# Editing a nanobody against a Bacteroidota host attachment protein

The target is a host attachment protein from Bacteroidota, possibly a single domain of it.

Target sequence: MKTTKKLGIWMDHSMAHLMEFTSKHFEIETIESKLNNQEKNTNSAKSENSNFSKEKKQLFDYYKKIGEAIKNYKRVILFGPTDAKIELFNFLSEDTRFLKIKFEIKDTDKMTENQQHSFVKEYFSRA

Starting nanobody, numbered sequentially rather than by an antibody scheme: DVQLVESGGGLVQAGGSLRLSCAASGFTFRDYGNYWGRQAPGKGREWVSGISRNGLKAAYASSVKGRFTISRDNAKNTLYLQMNNLKPEDTALYYCARFKSFGSERAYWGQGTQVTVSS

A model of the two together, with the target as the first chain:
């Protein structure tokens, strides 16, 4: 019997933990936003538009990288404490490659990595 | 000013249906994704359903999947939530919200419309 590829993603605006659920083992990948890594000297000299443009590009790149990592999954549960998961959903919905992925979204409080793993196992064990 | 105004709430018996509307003004509605959230008394906010700005993709909380349908009409600047087979646990203040794809912009919420489901 063919199993559906399933993925849980805990995320905020800084990082995403991609947790693949398979019948035998549980694989994890982390994708980080560059917002935190680039900041050392971005004192903005001139203009707020320049800061917004850089931030928007960094988030665009972050969401794009997540999209490339998930394009072959069939079911994805997005969870986490910030609105990043909703933003990702909106971003991916512009691209026809992702129209067939079934997304579900769950607001959660902050979670430890063990809590994240347990959430994903429980979520997909009952589906 | 950005405004989101919900309507269509009310008192309904379990098993019944309601259709909520959210009228948007003060911004270009079609440029934004939108969602419905709800808050029951004494509980935190719960995301219910979201829809992309072009209407091609929707997602639902597992607690409402199969019973609720989100839609939008960009020509009328209106977001909708069709709620079928309502249950007492669906009782909450329902609000609509606007977000962009990037996190630099603030979220905006309406004041909400009350939905009360009696057993």
């Amino acid at each position: 019997m063919k199993t559906t590829k399933k993925l849980g993603i805990w995320m905020d605006h800084s990082m995403a933990h991609l947790m693949e659920f398979t019948s035998k083992h549980f694989e994890i990948e982390t994708i980080e936003s560059k917002l935190n890594n680039q900041e050392k000297n971005t004192n903005s000299a001139k203009s707020e538009n320049s800061n917004f443009s850089k931030e928007k590009k960094q988030l665009f790149d972050y969401y794009k990288k997540i999209g490339e990592a998930i394009k072959n999954y069939k079911r994805v549960i997005l969870f986490g404490p910030t609105d990043a998961k909703i933003e990702l959903f909106n971003f991916l919905s512009e691209d026809t490659r992702f129209l067939k992925i079934k997304f579900e979204i769950k607001d959660t409080d902050k979670m430890t990595e063990n809590q994240q793993h347990s959430f994903v196992k429980e979520y997909f064990s009952r589906a | 000013d950005v405004q989101l105004v919900e309507s269509g709430g009310g008192l309904v018996q379990a098993g019944g249906s309601l259709r909520l509307s959210c009228a948007a003004s003060g911004f270009t509605f079609r440029d934004y994704g939108n969602y419905w959230g709800r808050q029951a008394p004494g509980k935190g906010r719960e995301w219910v359903s979201g829809i992309s700005r072009n209407g091609l993709k929707a997602a639902y909380a597992s607690s409402v999947k199969g019973r609720f349908t989100i839609s939008r009409d960009n020509a009328k600047n209106t977001l909708y939530l069709q709620m079928n087979n309502l249950k007492p646990e669906d009782t909450a203040l329902y609000y609509c919200a606007r977000f962009k794809s990037f996190g630099s912009e603030r979220a905006y919420w309406g004041q909400g419309t009350q939905v009360t489901v009696s057993s």

All structures and outcomes here are computed, not measured, and real binding may differ.

## Step 1: F102V

Does F102V make the nanobody a weaker binder?

Prediction: Not weaker, just about equivalent. Phe102, in the binder's CDR3 loop, rests against Lys56, Leu59 and Phe60 on a target helix. The smaller valine keeps Phe60 and trades the other two for the target's Tyr63, so one hydrophobic arrangement seems to substitute for another. The starting design remains the running best.

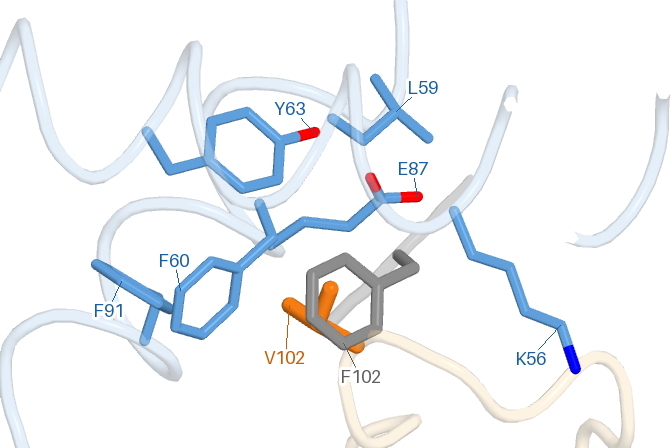
F102V beside target Lys56, Leu59, Phe60 and Tyr63, with the old side chain in gray, the new one in orange and target residues in blue. Each close-up shows one of several predicted models, with close polar atoms joined by dashes; some don't hold up in repeat predictions, and the text doesn't count them.

## Step 2: A58Y

Does A58Y leave binding intact?

Prediction: Yes, essentially untouched. Ala58 in CDR2 only grazes the target's Phe89, and tyrosine merely brushes that ring and Phe103. The binder's Lys57 gains a hydrogen bond to the backbone of target Phe98, but with no clear benefit, and the edit is not kept.

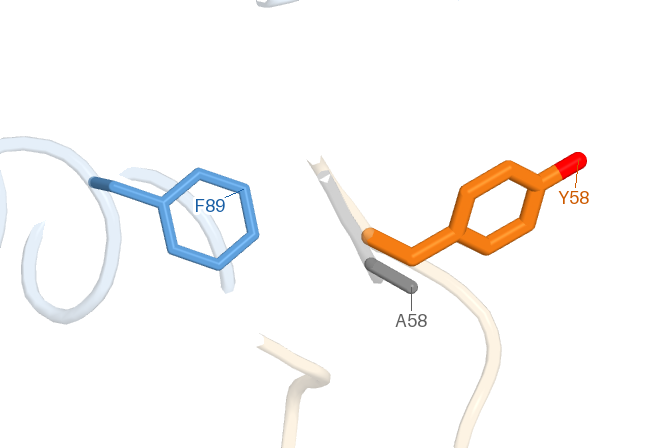
A58Y beside target Phe89.

## Step 3: G50F

Does G50F disrupt the binder's association with the target?

Prediction: Yes, association suffers. Gly50 in CDR2 sits just within reach of the target's Phe89. With phenylalanine there, the binder cannot be placed reliably, so there are no new contacts to read. A large ring may not fit where there was no side chain. Glycine stays.

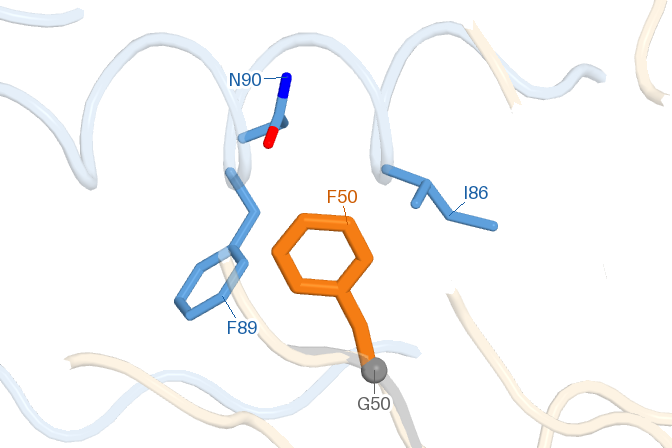
G50F with target Ile86, Phe89 and Asn90.

## Step 4: G33L

Could G33L boost affinity for the target?

Prediction: No, binding likely stays level. Leucine turns the faint contact between CDR1's Gly33 and target Asn90 into real packing. Elsewhere, binder Arg53 and Phe99 add contacts with target Glu94 and Glu87 respectively, while binder Lys57 loses target Phe103. The gains and the loss may offset each other, and the edit is set aside.

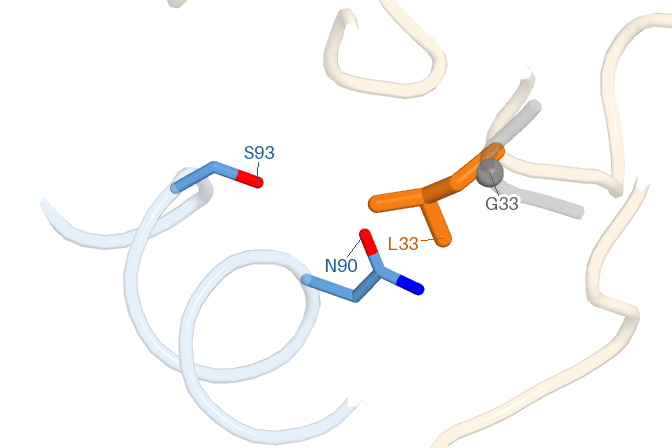
G33L with target Asn90 and Ser93.

## Step 5: Y35I, A58W and F102M

Do Y35I, A58W and F102M together make a weaker binder?

Prediction: Yes, a weaker one. In the running best, Tyr35 in CDR1 and Ala58 in CDR2 skim target Ile86 and Phe89 respectively, while the binder's Phe102 lies on the helix around target Phe60. The variant has no dependable bound arrangement, so contacts cannot explain the loss, and no single edit can be blamed. None is kept.

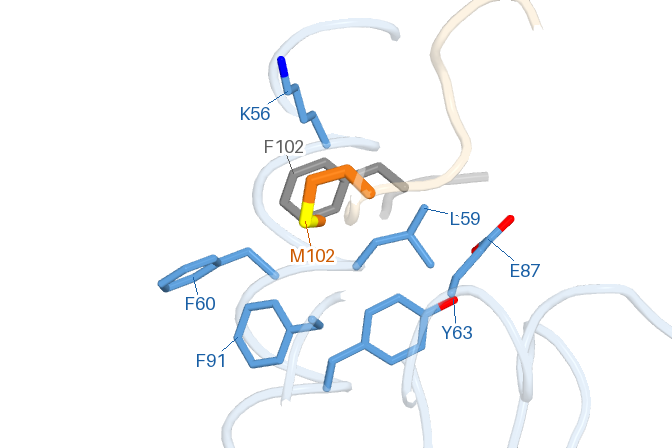
F102M with target Lys56, Leu59, Phe60 and Tyr63.

## Step 6: G103T

Is binding preserved with G103T?

Prediction: Yes, much as it was. Gly103 in CDR3 hydrogen-bonds through its backbone to target Glu87. Threonine gives up that bond and only brushes target Lys56, which the binder's Phe102 no longer leans on. These contacts appear dispensable here, but nothing is gained, so the starting design stands.

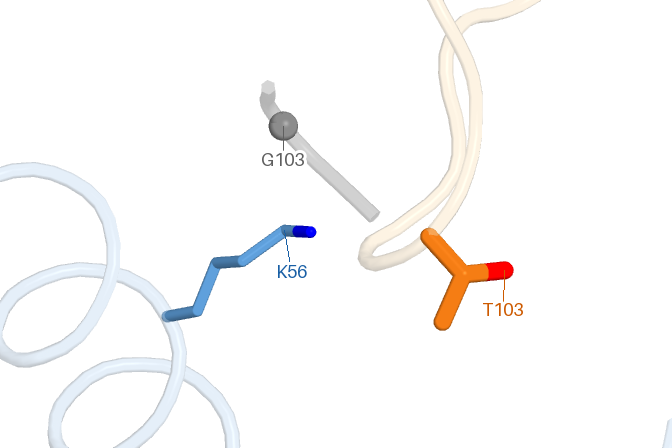
G103T near target Lys56, with the old binder laid onto the new pose.

## Step 7: R53G, G55L and S104V

Do R53G, G55L and S104V disrupt association?

Prediction: No, association is greatly promoted. In CDR2, Gly55 has no lasting contact, whereas Leu55 lies against the target loop residues Glu94, Asp95, Thr96 and Leu99 and makes a backbone hydrogen bond to Glu94. Replacing binder Arg53 removes its packing and salt bridge with that glutamate, but Gly53 bonds to it through the backbone. The binder's Ser52 also settles against target Ser93 and Glu94, hydrogen-bonding to the Ser93 backbone. In CDR3, Val104 loses the contact serine had with target Phe52.

A plausible reading is that CDR2 nestles closer without the long arginine, while leucine buries more surface, though no edit is tested alone. All three are carried forward in the new running best.

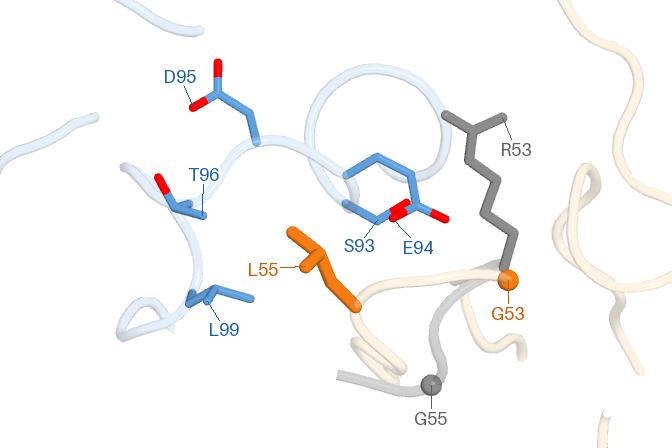
G55L and R53G with target Ser93, Glu94, Asp95, Thr96 and Leu99, the old binder laid onto the new pose.

## Step 8: G53S, A59E and S101G

Could G53S, A59E and S101G strengthen binding?

Prediction: No, they likely reduce it sharply. Beforehand, the binder's Gly53 bonds to target Glu94, its Ala59 sits against target Phe89 and Phe103, and its Ser101 grazes target Asn90. Afterward, no trustworthy placement emerges. Burying a charged glutamate against two aromatic rings is a reasonable suspect, but the other edits could also reshape their loops. All three are dropped.

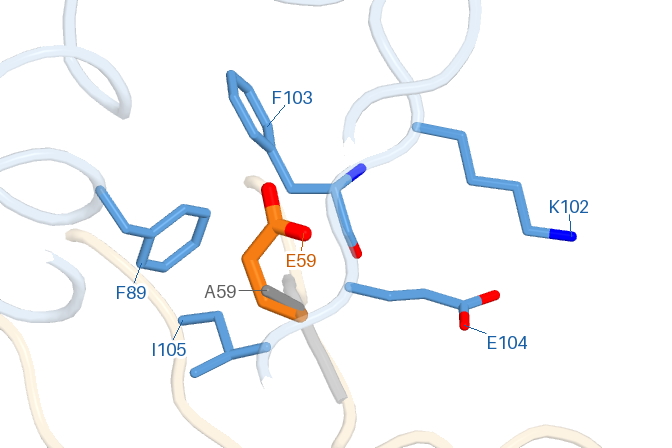
A59E with target Phe89 and Lys102 through Ile105, the variant laid onto the earlier design's pose.

## Step 9: N54R, K57I and F99L

Is the nanobody a weaker binder with N54R, K57I and F99L?

Prediction: Yes, it is weaker. Lys57 in CDR2 does two jobs: it lies along target Phe89, Ser93, Leu99 and Phe103, and it hydrogen-bonds to the target backbone at Leu99 and Ile101. Isoleucine, with no polar tip, loses those bonds and the Phe103 contact.

In CDR3, Phe99 touches target Ile86, Phe89 and Asn90, but leucine retains only Ile86. Binder Arg54 keeps asparagine's backbone bond to target Glu94 and adds packing there. The losses presumably outweigh that gain, and the running best is unchanged.

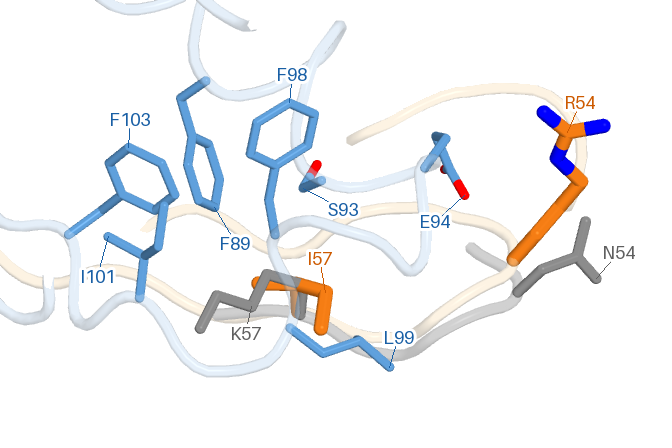
K57I and N54R with target Phe89, Ser93, Glu94, Leu99, Ile101 and Phe103.

## Step 10: G103E

Does G103E leave binding intact?

Prediction: Yes, and it improves it. In the running best, the binder's Gly103 has no stable partner, while glutamate forms a salt bridge with target Lys56. Binder Arg106 gains another with target Asp83, and binder Phe102 adds packing against target Glu87. In exchange, the binder loses Trp47's backbone bond to target Asp107 and Phe99's contact with target Ile86.

Neutral threonine made no difference here in the starting design, which suggests that complementary charge helps anchor CDR3. G103E joins the running best.

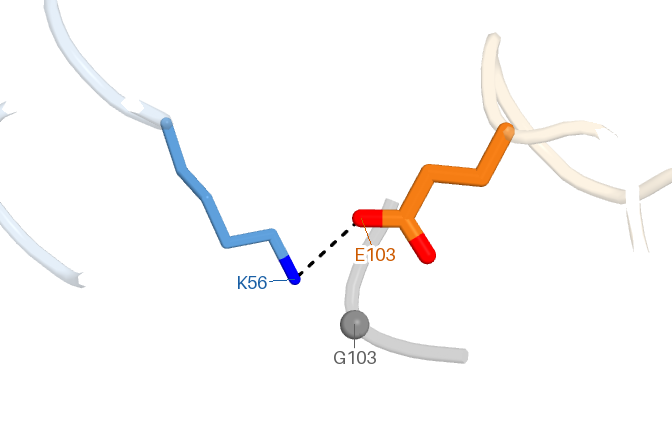
G103E with target Lys56, the old binder laid onto the new pose.

## Step 11: F102I

Does F102I disturb association with the target?

Prediction: Yes, association is impaired. The binder's Phe102 now sits among target Phe60, Tyr63, Glu87 and Phe91, a largely aromatic patch. Isoleucine reaches only Leu59 and Phe60 on the target, and the salt bridges from binder Glu103 and Arg106 disappear, although Trp47 regains its backbone bond.

Valine was tolerated in step 1, so the ring seems to matter once CDR3 adopts its present arrangement. Phenylalanine stays.

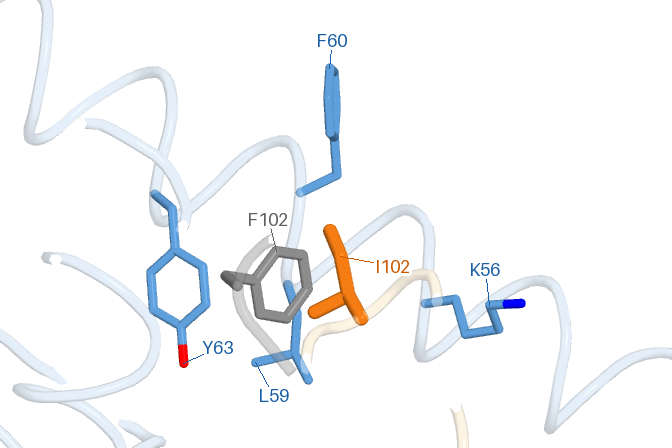
F102I with target Lys56, Leu59, Phe60 and Tyr63, the old binder laid onto the new pose.

## Step 12: K100P

Could K100P raise affinity?

Prediction: No, it likely lowers it. Lys100 in CDR3 makes no consistent contact, whereas proline presses against target Asp83, Ile86 and Glu87. The binder's Phe99 and Trp47 gain contacts too.

However, framework residues Tyr60 and Ser62 lose their backbone hydrogen bonds with Ile105 on a target strand, and binder Lys57 leaves target Phe103. The rigid proline may improve the local fit at the expense of the binder's seating on that strand. It is not kept.

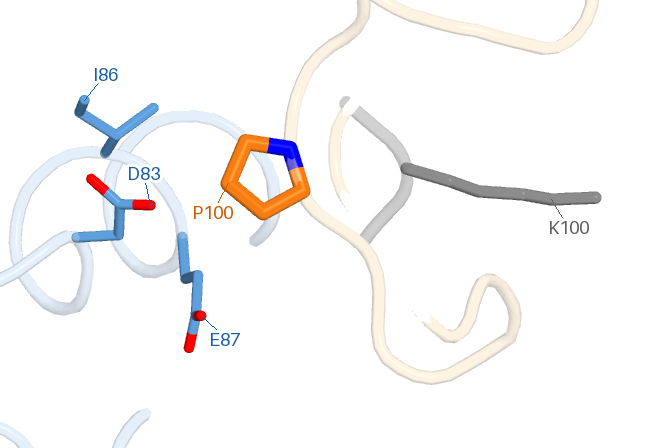
K100P with target Asp83, Ile86 and Glu87, the old binder laid onto the new pose.

## Step 13: A58T, F102I and E103G

Do A58T, F102I and E103G weaken the binder?

Prediction: Yes, binding is weaker. Binder Thr58, like alanine, only skims target Phe89. Ile102 in CDR3 keeps the aromatic patch and swaps target Glu87 for Leu59, while Gly103 forfeits the salt bridge to target Lys56. Binder Ser62 also loses its bond to target Ile105.

New contacts from the binder's Trp47, Phe99 and Val104 apparently do not compensate. F102I was already unfavorable alone, so the lost charge need not explain the result. The running best stands.

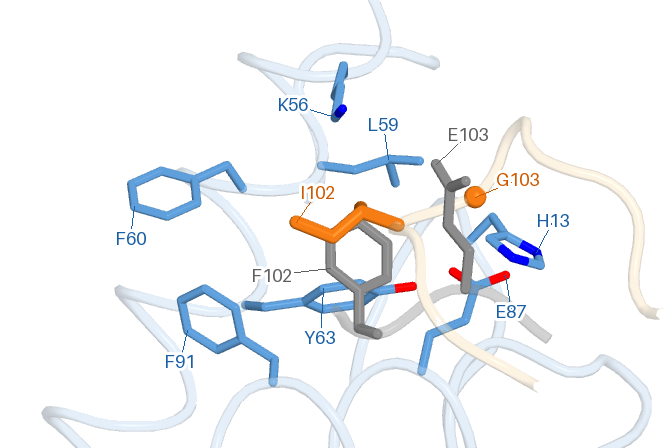
F102I and E103G with target Lys56, Leu59, Phe60, Tyr63, Glu87 and Phe91, the old binder laid onto the new pose.

## Step 14: G50F

Does G50F leave binding intact in the current running best?

Prediction: No, it impairs binding severely. Where glycine hardly reaches target Phe89, the new ring lies against both Phe89 and Asn90. Yet binder Ser52 loses its hydrogen bond to target Ser93 and its packing with Ser93 and Glu94. The ring may act as a wedge that lifts this part of CDR2 away, which would also fit step 3. Glycine is retained.

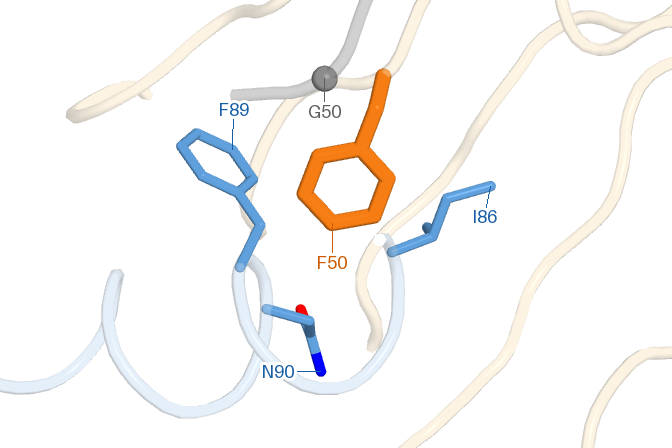
G50F beside target Ile86, Phe89 and Asn90.

## Step 15: N34T, K57I and E103G

Do N34T, K57I and E103G disrupt association?

Prediction: Yes, and by a wide margin. Position 34 in CDR1 has no regular target contact with either residue. Binder Ile57 again loses target Phe103 and the backbone bonds to Leu99 and Ile101. Binder Gly103 gives up the salt bridge to target Lys56 and merely grazes Glu87.

The binder's Arg106 also loses its salt bridge, and Ser52's packing and Leu55's backbone bond with target Glu94 vanish, though binder Val104 picks up target Phe52. Loosening CDR2 and CDR3 together may explain the size of the drop. None of the edits is kept.

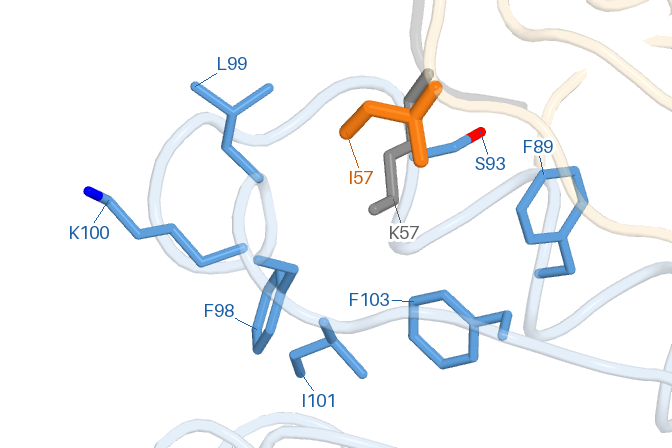
K57I with target Phe89, Ser93, Leu99, Ile101 and Phe103.

## Step 16: F99L

Could F99L on its own boost binding?

Prediction: No, it likely reduces binding. Both side chains at this CDR3 position rest on target Asn90, so the direct contacts do not explain the difference. Elsewhere, binder Lys57 loses target Phe103 and binder Arg106 loses target Asp83, while Trp47 recovers its backbone bond. The ring may help position the surrounding interface, and it stays.

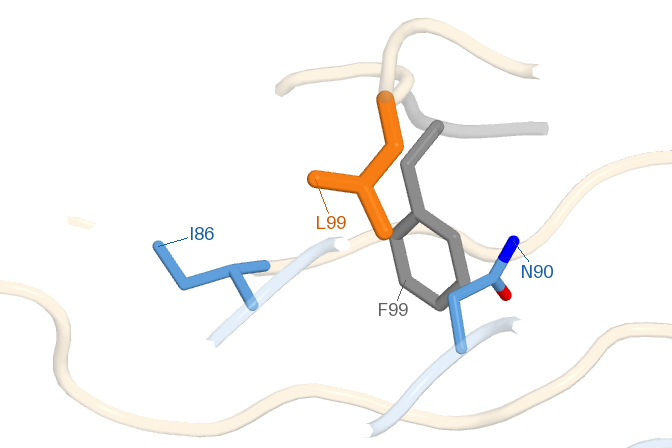
F99L with target Ile86 and Asn90, the old binder laid onto the new pose.

## The final design: R53G, G55L, G103E and S104V

The overall best is the design from step 10. It is predicted to bind far better than the start, although its modelled interface is only moderately confident.

Final sequence: DVQLVESGGGLVQAGGSLRLSCAASGFTFRDYGNYWGRQAPGKGREWVSGISGNLLKAAYASSVKGRFTISRDNAKNTLYLQMNNLKPEDTALYYCARFKSFEVERAYWGQGTQVTVSS

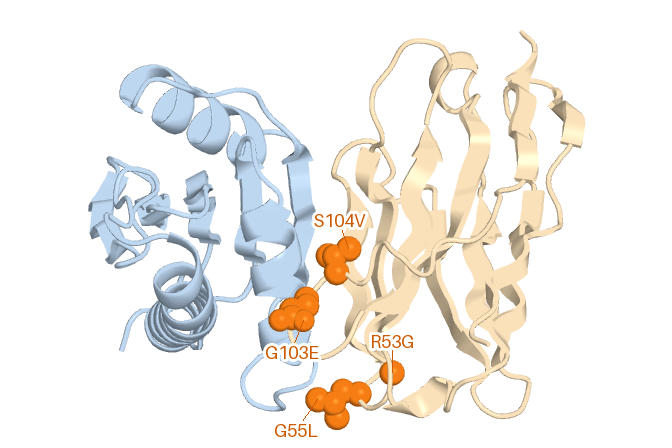
The whole final complex, with the target in pale blue, the binder in pale orange and the side chains that differ from the start as orange spheres.

## What this target wants from a binder

The predictions favor a CDR2 that fits closely against the target around Ser93 and Glu94. On the binder, that means a small polar Ser52, backbone hydrogen bonds from positions 53 to 55, and leucine at 55 to cover the target loop, bearing in mind that Gly53 and Leu55 arrived together with Val104. They also appear to favor lysine at 57, for its long stem and hydrogen-bonding tip, and a small nonpolar residue at 59, though both were only changed alongside other positions.

In CDR3, the favored combination is phenylalanine at 99 and 102, glutamate at 103 opposite target Lys56, and Arg106 opposite target Asp83. The framework holds a target strand: Trp47, Tyr60 and Ser62 meet target Ile105, and Lys65 pairs with target Glu104.

The predictions argue against a bulky ring at binder position 50, against smaller aliphatic replacements for the final design's Phe99 and Phe102, and against proline at 100. Extra bulk at 33 or 58 alone brings no expected gain. More broadly, they favor new contacts that leave the binder's hold on the target's loop and strand in place.